Reshaping a minibinder against a DUF433 protein

The target is a DUF433 domain-containing protein from the Bacteroidota/Chlorobiota group, possibly just one domain of it.

Target sequence: MLTLSVVTPEKKKQIGLTDMNEWQKRITINPDQCGGRPCIRGLRIRVIDILDLLAAGLNQDEILDELPDLEKEDILAALKYASKKLDHPVIAA

Starting binder, 79 residues: SEELYAAFREILREAQNEKDRDFARAFIDEVDRLLEEKGKVTREEMRNIMRRLARDNPDVSNAIRVRLLQFKARWEENQ

Predicted structure:
Amino acid sequence: MLTLSVVTPEKKKQIGLTDMNEWQKRITINPDQCGGRPCIRGLRIRVIDILDLLAAGLNQDEILDELPDLEKEDILAALKYASKKLDHPVIAA
Amino acid sequence: SEELYAAFREILREAQNEKDRDFARAFIDEVDRLLEEKGKVTREEMRNIMRRLARDNPDVSNAIRVRLLQFKARWEENQ
């Protein structure tokens, strides 16, 4: 649902700023935890852990049941973080 | 199997205290018991093991919980 790859520079900047203020606060990067990888709120749950669980077929409710320290917004934050990191052209136009 | 032993070693490496190690051992022991008795572990049995252990061990670290959940998911995918 987040297909913002073609937007004006000003709109993309505003969306990025809003996204960073709300969901990015849930992403922590600490060189002394998780090998410096992005984690959720210092819980020692990595963004990649959430992505791997979703890819293995677990849905949000199953993940939240098994990892009770997580909130629904954490799963969304992990997805948004990954989406932003992958939003790069493969072939330069 | 080799995948089970590799997963157990990784789970133990993430253990931060004796509760984490006890949790990981209890999990592996239950899986091994079912494999010895029946030759397989069903999805329902795996879910029940995980749910019971999580309920009985609320203080186990998230690193262990994540590793076990990833192992469970891979186990079910390969069944």
């Amino acid at each position: 649902m987040l297909t913002l790859s073609v937007v004006t520079p000003e709109k993309k900047k505003q969306i990025g700023l809003t996204d960073m203020n709300e969901w990015q606060k849930r992403i922590t990067i600490n060189p002394d935890q998780c090998g410096g990888r992005p984690c959720i709120r210092g819980l020692r749950i990595r963004v990649i852990d959430i992505l791997d669980l979703l890819a293995a077929g677990l849905n949000q409710d199953e993940i939240l049941d098994e990892l009770p320290d997580l909130e629904k917004e954490d799963i969304l934050a992990a997805l948004k973080y990954a989406s932003k990191k992958l939003d790069h052209p493969v072939i330069a136009a | 199997s080799e995948e089970l032993y590799a997963a157990f070693r990784e789970i133990l490496r993430e253990a931060q205290n004796e509760k984490d190690r006890d949790f990981a051992r209890a999990f592996i022991d239950e899986v091994d018991r079912l494999l010895e008795e029946k030759g397989k572990v069903t999805r329902e049995e795996m879910r029940n093991i995980m749910r019971r252990l999580a309920r009985d061990n609320p203080d186990v670290s998230n690193a262990i919980r994540v590793r076990l959940l990833q192992f469970k998911a891979r186990w079910e995918e390969n069944q």

The target's site combines helix residues (Asp49, Asp52, Leu53, Ala55, Ala56, Glu66) with loop residues (Arg37, Leu43 through Arg46, Gly57, Leu58, Leu67, Asp69). All structures and binding effects here are computed predictions, and none was measured. Each candidate carries swaps in the binder and is compared with the template, the best design up to that point.

1. What does p.Met50His + p.Ala63Glu do to the starting binder? Met50, in helix 3, has no lasting target contact, and Ala63, in helix 4, only grazes the target's Arg44. The pair is expected to help and becomes the template. His50 hydrogen-bonds to the target's Glu66, and Glu63 forms a salt bridge with Arg44. Both give a charged target residue a partner, so either could be responsible.

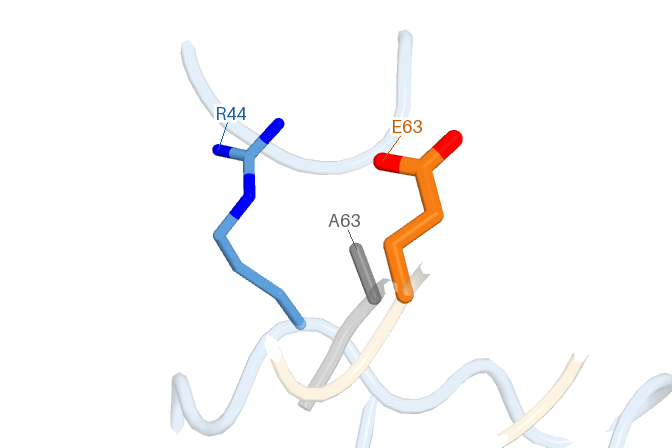
The p.Ala63Glu swap beside Arg44, with the old side chain gray, the new one orange and target residues blue, as in all close-ups. These views use one predicted model apiece and draw its polar contacts as dashes; the description keeps to bonds found in a majority of the models.

2. How does p.Asn62Asp + p.Lys72Phe fare? In helix 4, Asn62 rests on the target's Ile45 and hydrogen-bonds to its Leu43 backbone and Asp69, while Lys72 pairs with its Glu66. The candidate is expected to hurt and is dropped. No reliable bound arrangement emerges. Aspartate lacks asparagine's hydrogen-bond donor and may repel Asp69, but phenylalanine also cannot keep lysine's salt bridge.

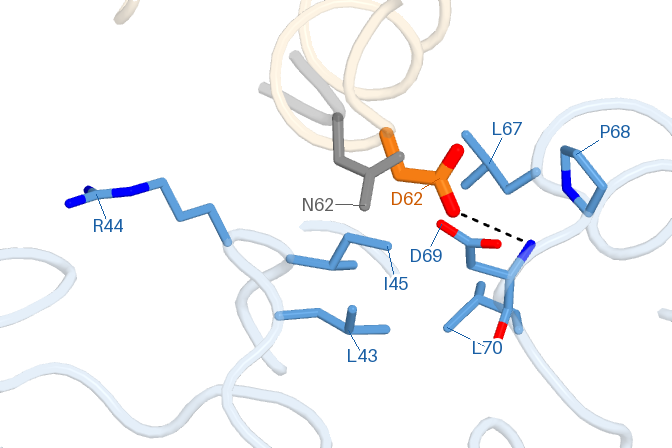
The p.Asn62Asp swap among target residues including Leu43, Ile45 and Asp69.

3. What follows from p.His50Ala + p.Glu63Lys? His50 hydrogen-bonds to the target's Glu66, and Glu63 bridges to its Arg44. Predicted binding stays about level, so the template stands. Ala50 lies against Glu66, Lys63 finds no partner, and the binder's Arg67 loses its bridge to the target's Asp49. However, binder Arg43 and Arg47 gain bridges to target Glu62 and Asp65, respectively, which may compensate.

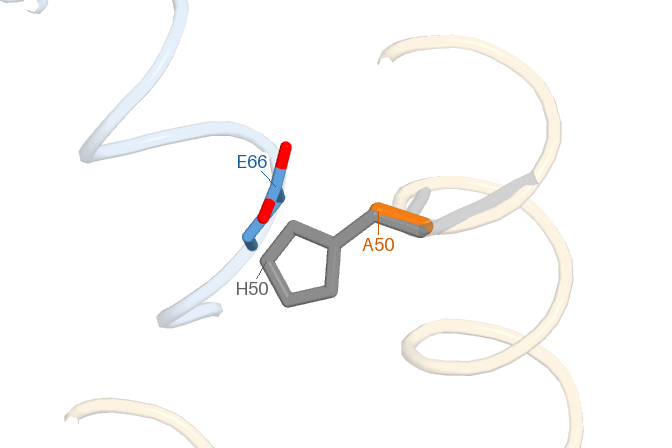
The p.His50Ala swap near the target's Glu66, with the old binder laid onto the new pose.

4. What about p.Arg67Lys + p.Leu69Pro, both in helix 4? Arg67 bridges to the target's Asp49 while sitting near its like-charged Arg46; Leu69 nestles among its Leu53, Leu58, Glu66 and Leu67. This is expected to hurt badly and is discarded. The binder cannot be placed with confidence. Lysine keeps the charge, so the likelier culprit is proline, which disrupts helices and removes leucine's nonpolar bulk.

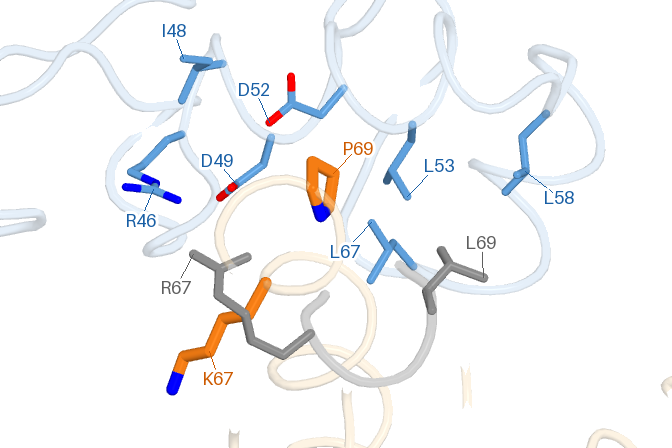
The p.Leu69Pro and p.Arg67Lys swaps, laid onto the earlier design's pose, near target Asp49, Leu53, Leu58 and Leu67.

5. Where does p.Gln70Thr + p.Glu77Asn lead? Along helix 4, Gln70 brushes the target's Asp49, Asp52 and Leu53, and Glu77 has no regular partner. The swaps are expected to help and enter the template. Thr70 still skims Asp52 and Leu53, while Asn77 hydrogen-bonds to the target's Ala56 backbone. The binder's Arg74 gains a bridge to Asp52, though His50 loses its hydrogen bond. The new links, and less negative charge near an acidic surface, plausibly outweigh that loss.

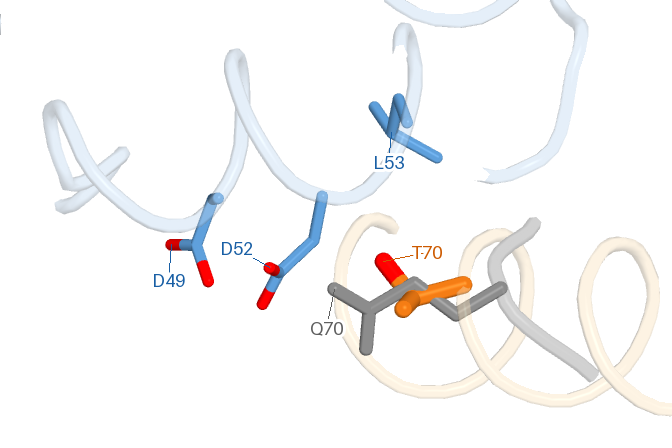
The p.Gln70Thr swap beside the target's Asp49, Asp52 and Leu53.

6. How does p.Lys38Gln + p.Arg51Lys + p.Ala54Arg compare? Lys38 is in helix 2, the others in helix 3, and none holds on to the target. The set is expected to hurt, leaving the template unchanged. Arg54 bridges to the target's Glu66, and Gln38 and Lys51 stay unengaged. These contacts do not explain the decline.

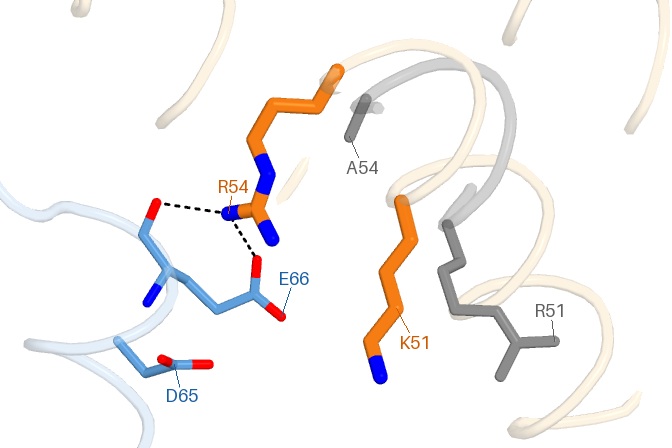
The p.Ala54Arg and p.Arg51Lys swaps near the target's Asp65 and Glu66.

7. And p.Phe8His + p.Ala54Arg? Neither Phe8, in helix 1, nor Ala54 engages the target. This pair is expected to hurt and is set aside. Arg54 lies against the target's Glu66, making a salt bridge and a hydrogen bond to its backbone, while His8 stays clear of the target. Replacing a nonpolar ring with a more polar one may unsettle the binder's own fold.

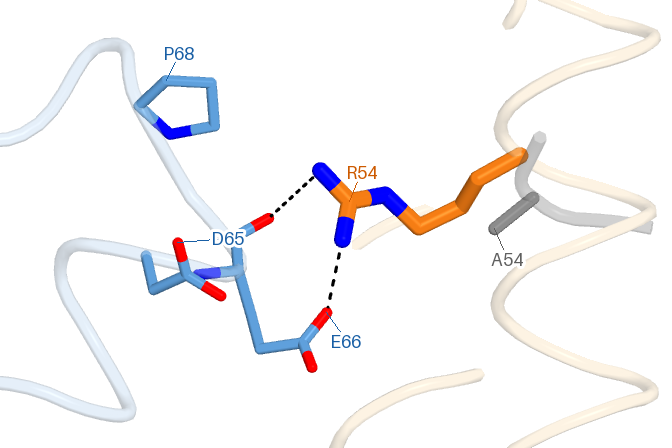
The p.Ala54Arg swap with the target's Asp65, Glu66 and Pro68.

8. What comes of p.Val66Leu + p.Thr70Asp + p.Arg74Tyr + p.Asn77Leu in helix 4? Val66 sits against the target's Ile45, Asp49 and Leu67, and Thr70 skims its Asp52 and Leu53. Arg74 bridges to Asp52, and Asn77 bonds to the Ala56 backbone. The combination is expected to hurt and is not kept. Leu66 retains valine's neighbors, but the other new residues make no lasting contact. The binder moves, and its Arg67 parts from Asp49. Losing polar links while bringing an aspartate toward acidic residues probably costs it.

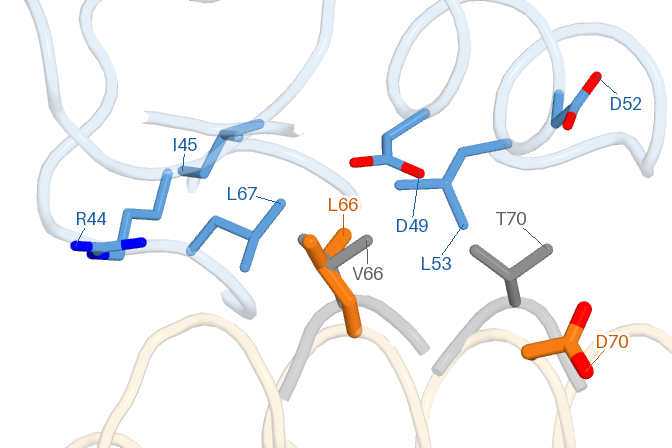
The p.Val66Leu and p.Thr70Asp swaps near target Ile45, Asp49, Asp52 and Leu67.

9. What is the effect of p.Asn62Ile + p.Leu69Phe + p.Thr70Met + p.Arg74Trp? Asn62 bonds to the target's Leu43 and Asp69, Leu69 meets its leucine patch, Thr70 skims Asp52 and Leu53, and Arg74 pairs with Asp52. The candidate is expected to hurt greatly and is rejected. It yields no trustworthy complex. Nonpolar replacements cannot keep those polar links, and the added bulk may crowd helix 4 away.

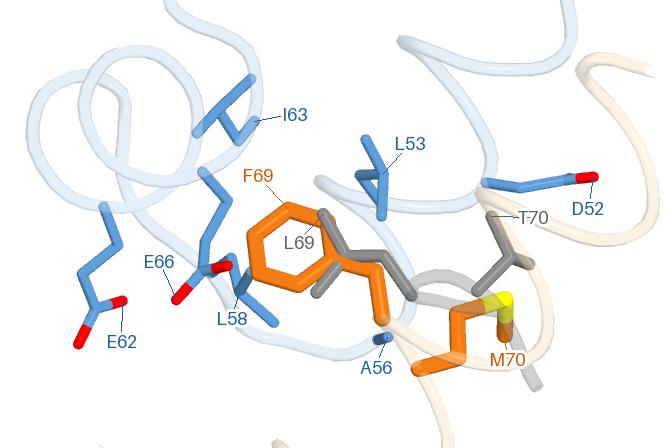
The p.Leu69Phe and p.Thr70Met swaps near target Asp52, Leu53, Leu58 and Glu66.

10. How does p.Phe8His + p.Asn57Ser turn out? Phe8 and the loop residue Asn57 both lack persistent target contacts. The change is expected to hurt, so the template stays. Neither replacement engages the target, although the binder's Lys72 gains a bridge to the target's Glu66. His8 also appears in candidate 7, which casts suspicion on it, but it is never tested alone.

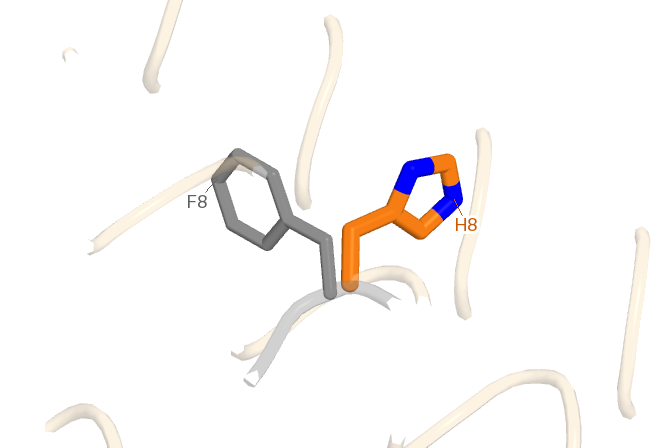
The p.Phe8His swap, with no target residue close enough to draw.

11. What happens with p.Phe23Val + p.Arg51Lys + p.Ala54Arg? Phe23, in helix 2, has no regular target partner, nor do Arg51 and Ala54. Together the swaps are expected to help, and they form the new template. Only Arg54 engages, leaning on the target's Glu66 and bridging to it. Candidate 6 shares Lys51 and Arg54, so the difference lies in gaining Val23, keeping Lys38, or both. The bridge alone evidently guarantees nothing.

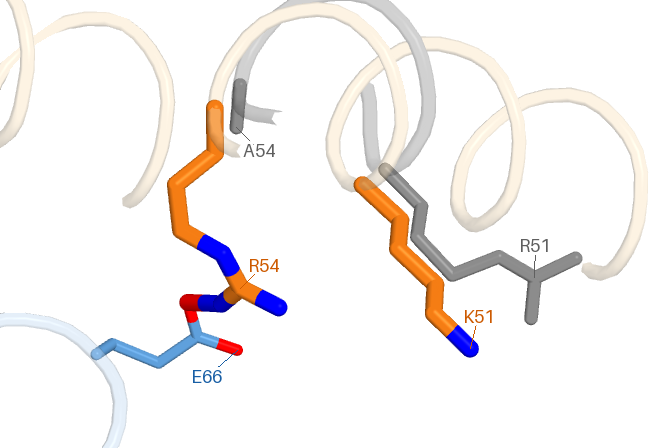
The p.Ala54Arg and p.Arg51Lys swaps beside the target's Glu66.

12. What does p.Glu14Ala + p.Arg65Trp + p.Ala73Val + p.Asn77Gln bring? Glu14, in helix 1, is unengaged. In helix 4, Arg65 rests on the target's Leu67, Ala73 grazes its Ala56 and Leu58, and Asn77 now only brushes Ala56. A large drop in binding is expected, and the template stands. Val73 fits closer to both neighbors, Gln77 bonds to the Ala56 backbone, and Ala14 stays unengaged. However, Trp65 hardly reaches Leu67, and the binder's Arg54 loses its bridge to the target's Glu66. Those losses may outweigh the added contacts.

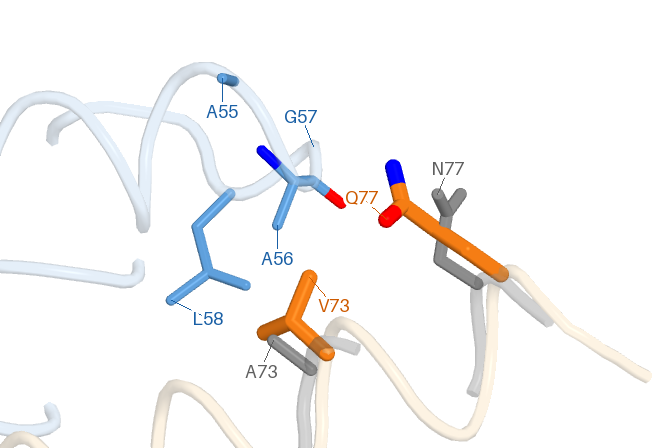
The p.Ala73Val and p.Asn77Gln swaps near the target's Ala55, Ala56, Gly57 and Leu58.

13. How does the binder respond to p.Glu63Tyr + p.Arg65Glu? Glu63 lies along the target's Arg44 and bridges to it; Arg65 rests on its Leu67. The pair is expected to hurt severely and is discarded. Tyr63 touches Arg44 without the charge pairing, and Glu65 only grazes the target's Glu66 and Leu67. The binder's Arg54 loses its bridge and Asn62 its Leu43 bond, despite new bridges elsewhere. Since candidate 3 tolerates losing Glu63, an acid placed beside Glu66 is the stronger suspect.

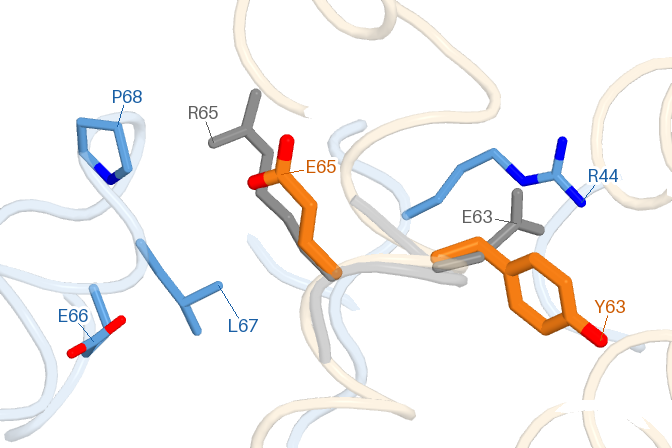
The p.Arg65Glu and p.Glu63Tyr swaps with target Arg44, Glu66, Leu67 and Pro68.

14. What results from p.Leu4Ile + p.Tyr5Glu + p.Ala24Val + p.Asp29Ala? These positions, in helices 1 and 2, make no sustained target contact. The set is expected to help and is carried forward. The replacements remain off the interface, but the binder's loop residue Gln16 now lies against the target's Arg44 and hydrogen-bonds to it, while binder Val66 leaves target Ile45. The effect is probably indirect, perhaps through how the helices settle.

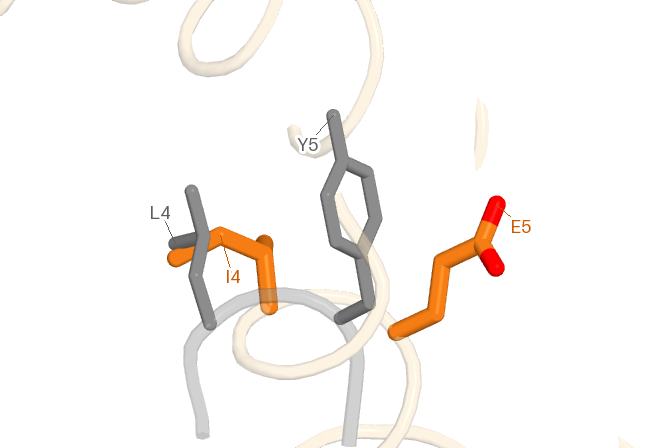
The p.Leu4Ile and p.Tyr5Glu swaps, with no target residue near enough to show.

15. How does p.Glu63Asn + p.Val66Thr + p.Arg67Gly + p.Leu69Ala perform? Glu63 and Arg67 bridge to the target's Arg44 and Asp49, Val66 contacts its Asp49 and Leu67, and Leu69 meets its leucine patch. The candidate is expected to hurt a great deal and is dropped. Asn63 and Gly67 have no partners, Thr66 keeps only Leu67, and Ala69 makes glancing contacts. The binder repositions, losing its Gln16 and Asn62 bonds to Arg44 and Leu43. Smaller side chains likely leave the interface underfilled.

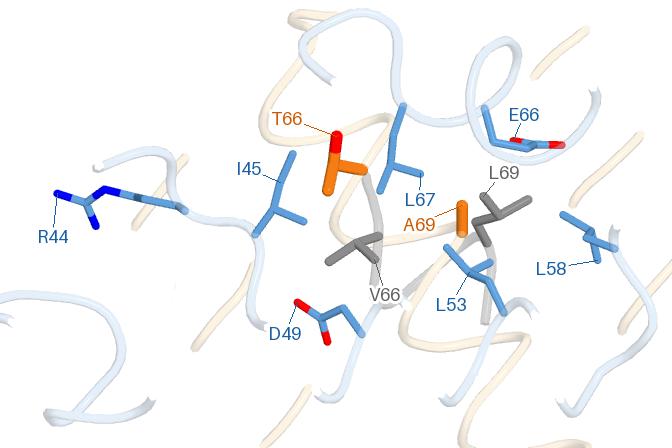
The p.Leu69Ala and p.Val66Thr swaps among target residues including Asp49, Leu53, Leu58 and Leu67.

16. What about p.Glu10Asp + p.Asn62Pro + p.Arg67Ser + p.Arg74Pro? Glu10, in helix 1, grazes the target's Arg37. Asn62 bonds to its Leu43 and Asp69, and Arg67 and Arg74 pair with its Asp49 and Asp52. These swaps are expected to hurt heavily and are not adopted. Of the replacements, only Pro62 contacts the target, at Arg44. The binder slides, pulling its Leu69 off the target's Leu58 and Leu67. Lost polar links and prolines in helix 4 are both plausible causes.

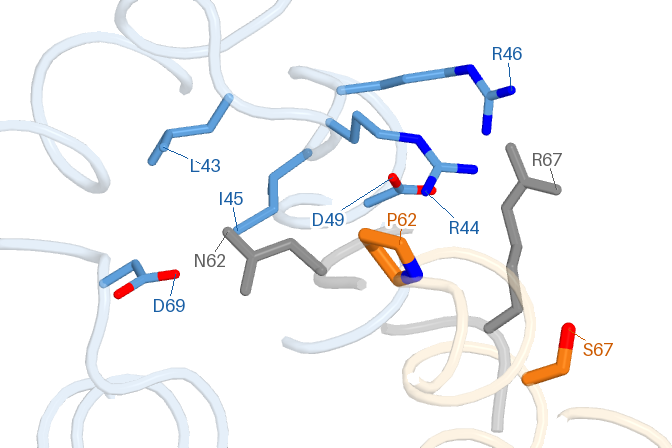
The p.Asn62Pro and p.Arg67Ser swaps near target Leu43, Arg44, Asp49 and Asp69.

The best design is candidate 14, which accumulates the swaps of candidates 1, 5, 11 and 14. It is predicted to bind far better than the starting binder, with a confidently modelled interface.

Final sequence: SEEIEAAFREILREAQNEKDRDVVRAFIAEVDRLLEEKGKVTREEMRNIHKRLRRDNPDVSNEIRVRLLTFKARWENNQ

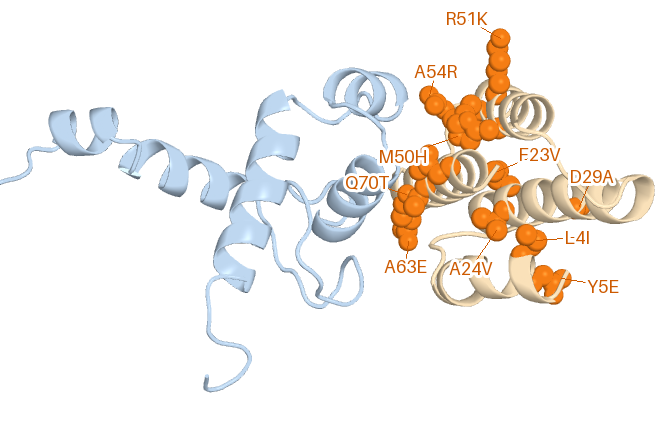
The whole final complex, with the target pale blue, the binder pale orange and side chains that differ from the start as orange spheres.

What does this target want? Every candidate changes several residues, so individual preferences remain inferences. The predictions favor an unbroken helix 4, with medium-sized nonpolar side chains at its center: Val66 against the target's Leu67, and Leu69 against its Leu53, Leu58 and Leu67. Around these, they favor amides at binder position 62, for the target's Leu43 backbone and Asp69, and at 77, for its Ala56 backbone. Binder arginines at 67, 74 and 54 complement the target's Asp49, Asp52 and Glu66, though Arg54 accompanies improvement in only one setting. The binder's Gln16 and the more dispensable Glu63 suit the target's Arg44.

The predictions also favor keeping the binder's Arg65 and Phe8. They disfavor combinations that put proline into helix 4, shrink or enlarge Leu69, trade polar links for nonpolar bulk, or add acids at binder positions 62, 65 or 70, near the target's own acids. Positions away from the interface also matter, and extra contacts do not by themselves mean better predicted binding.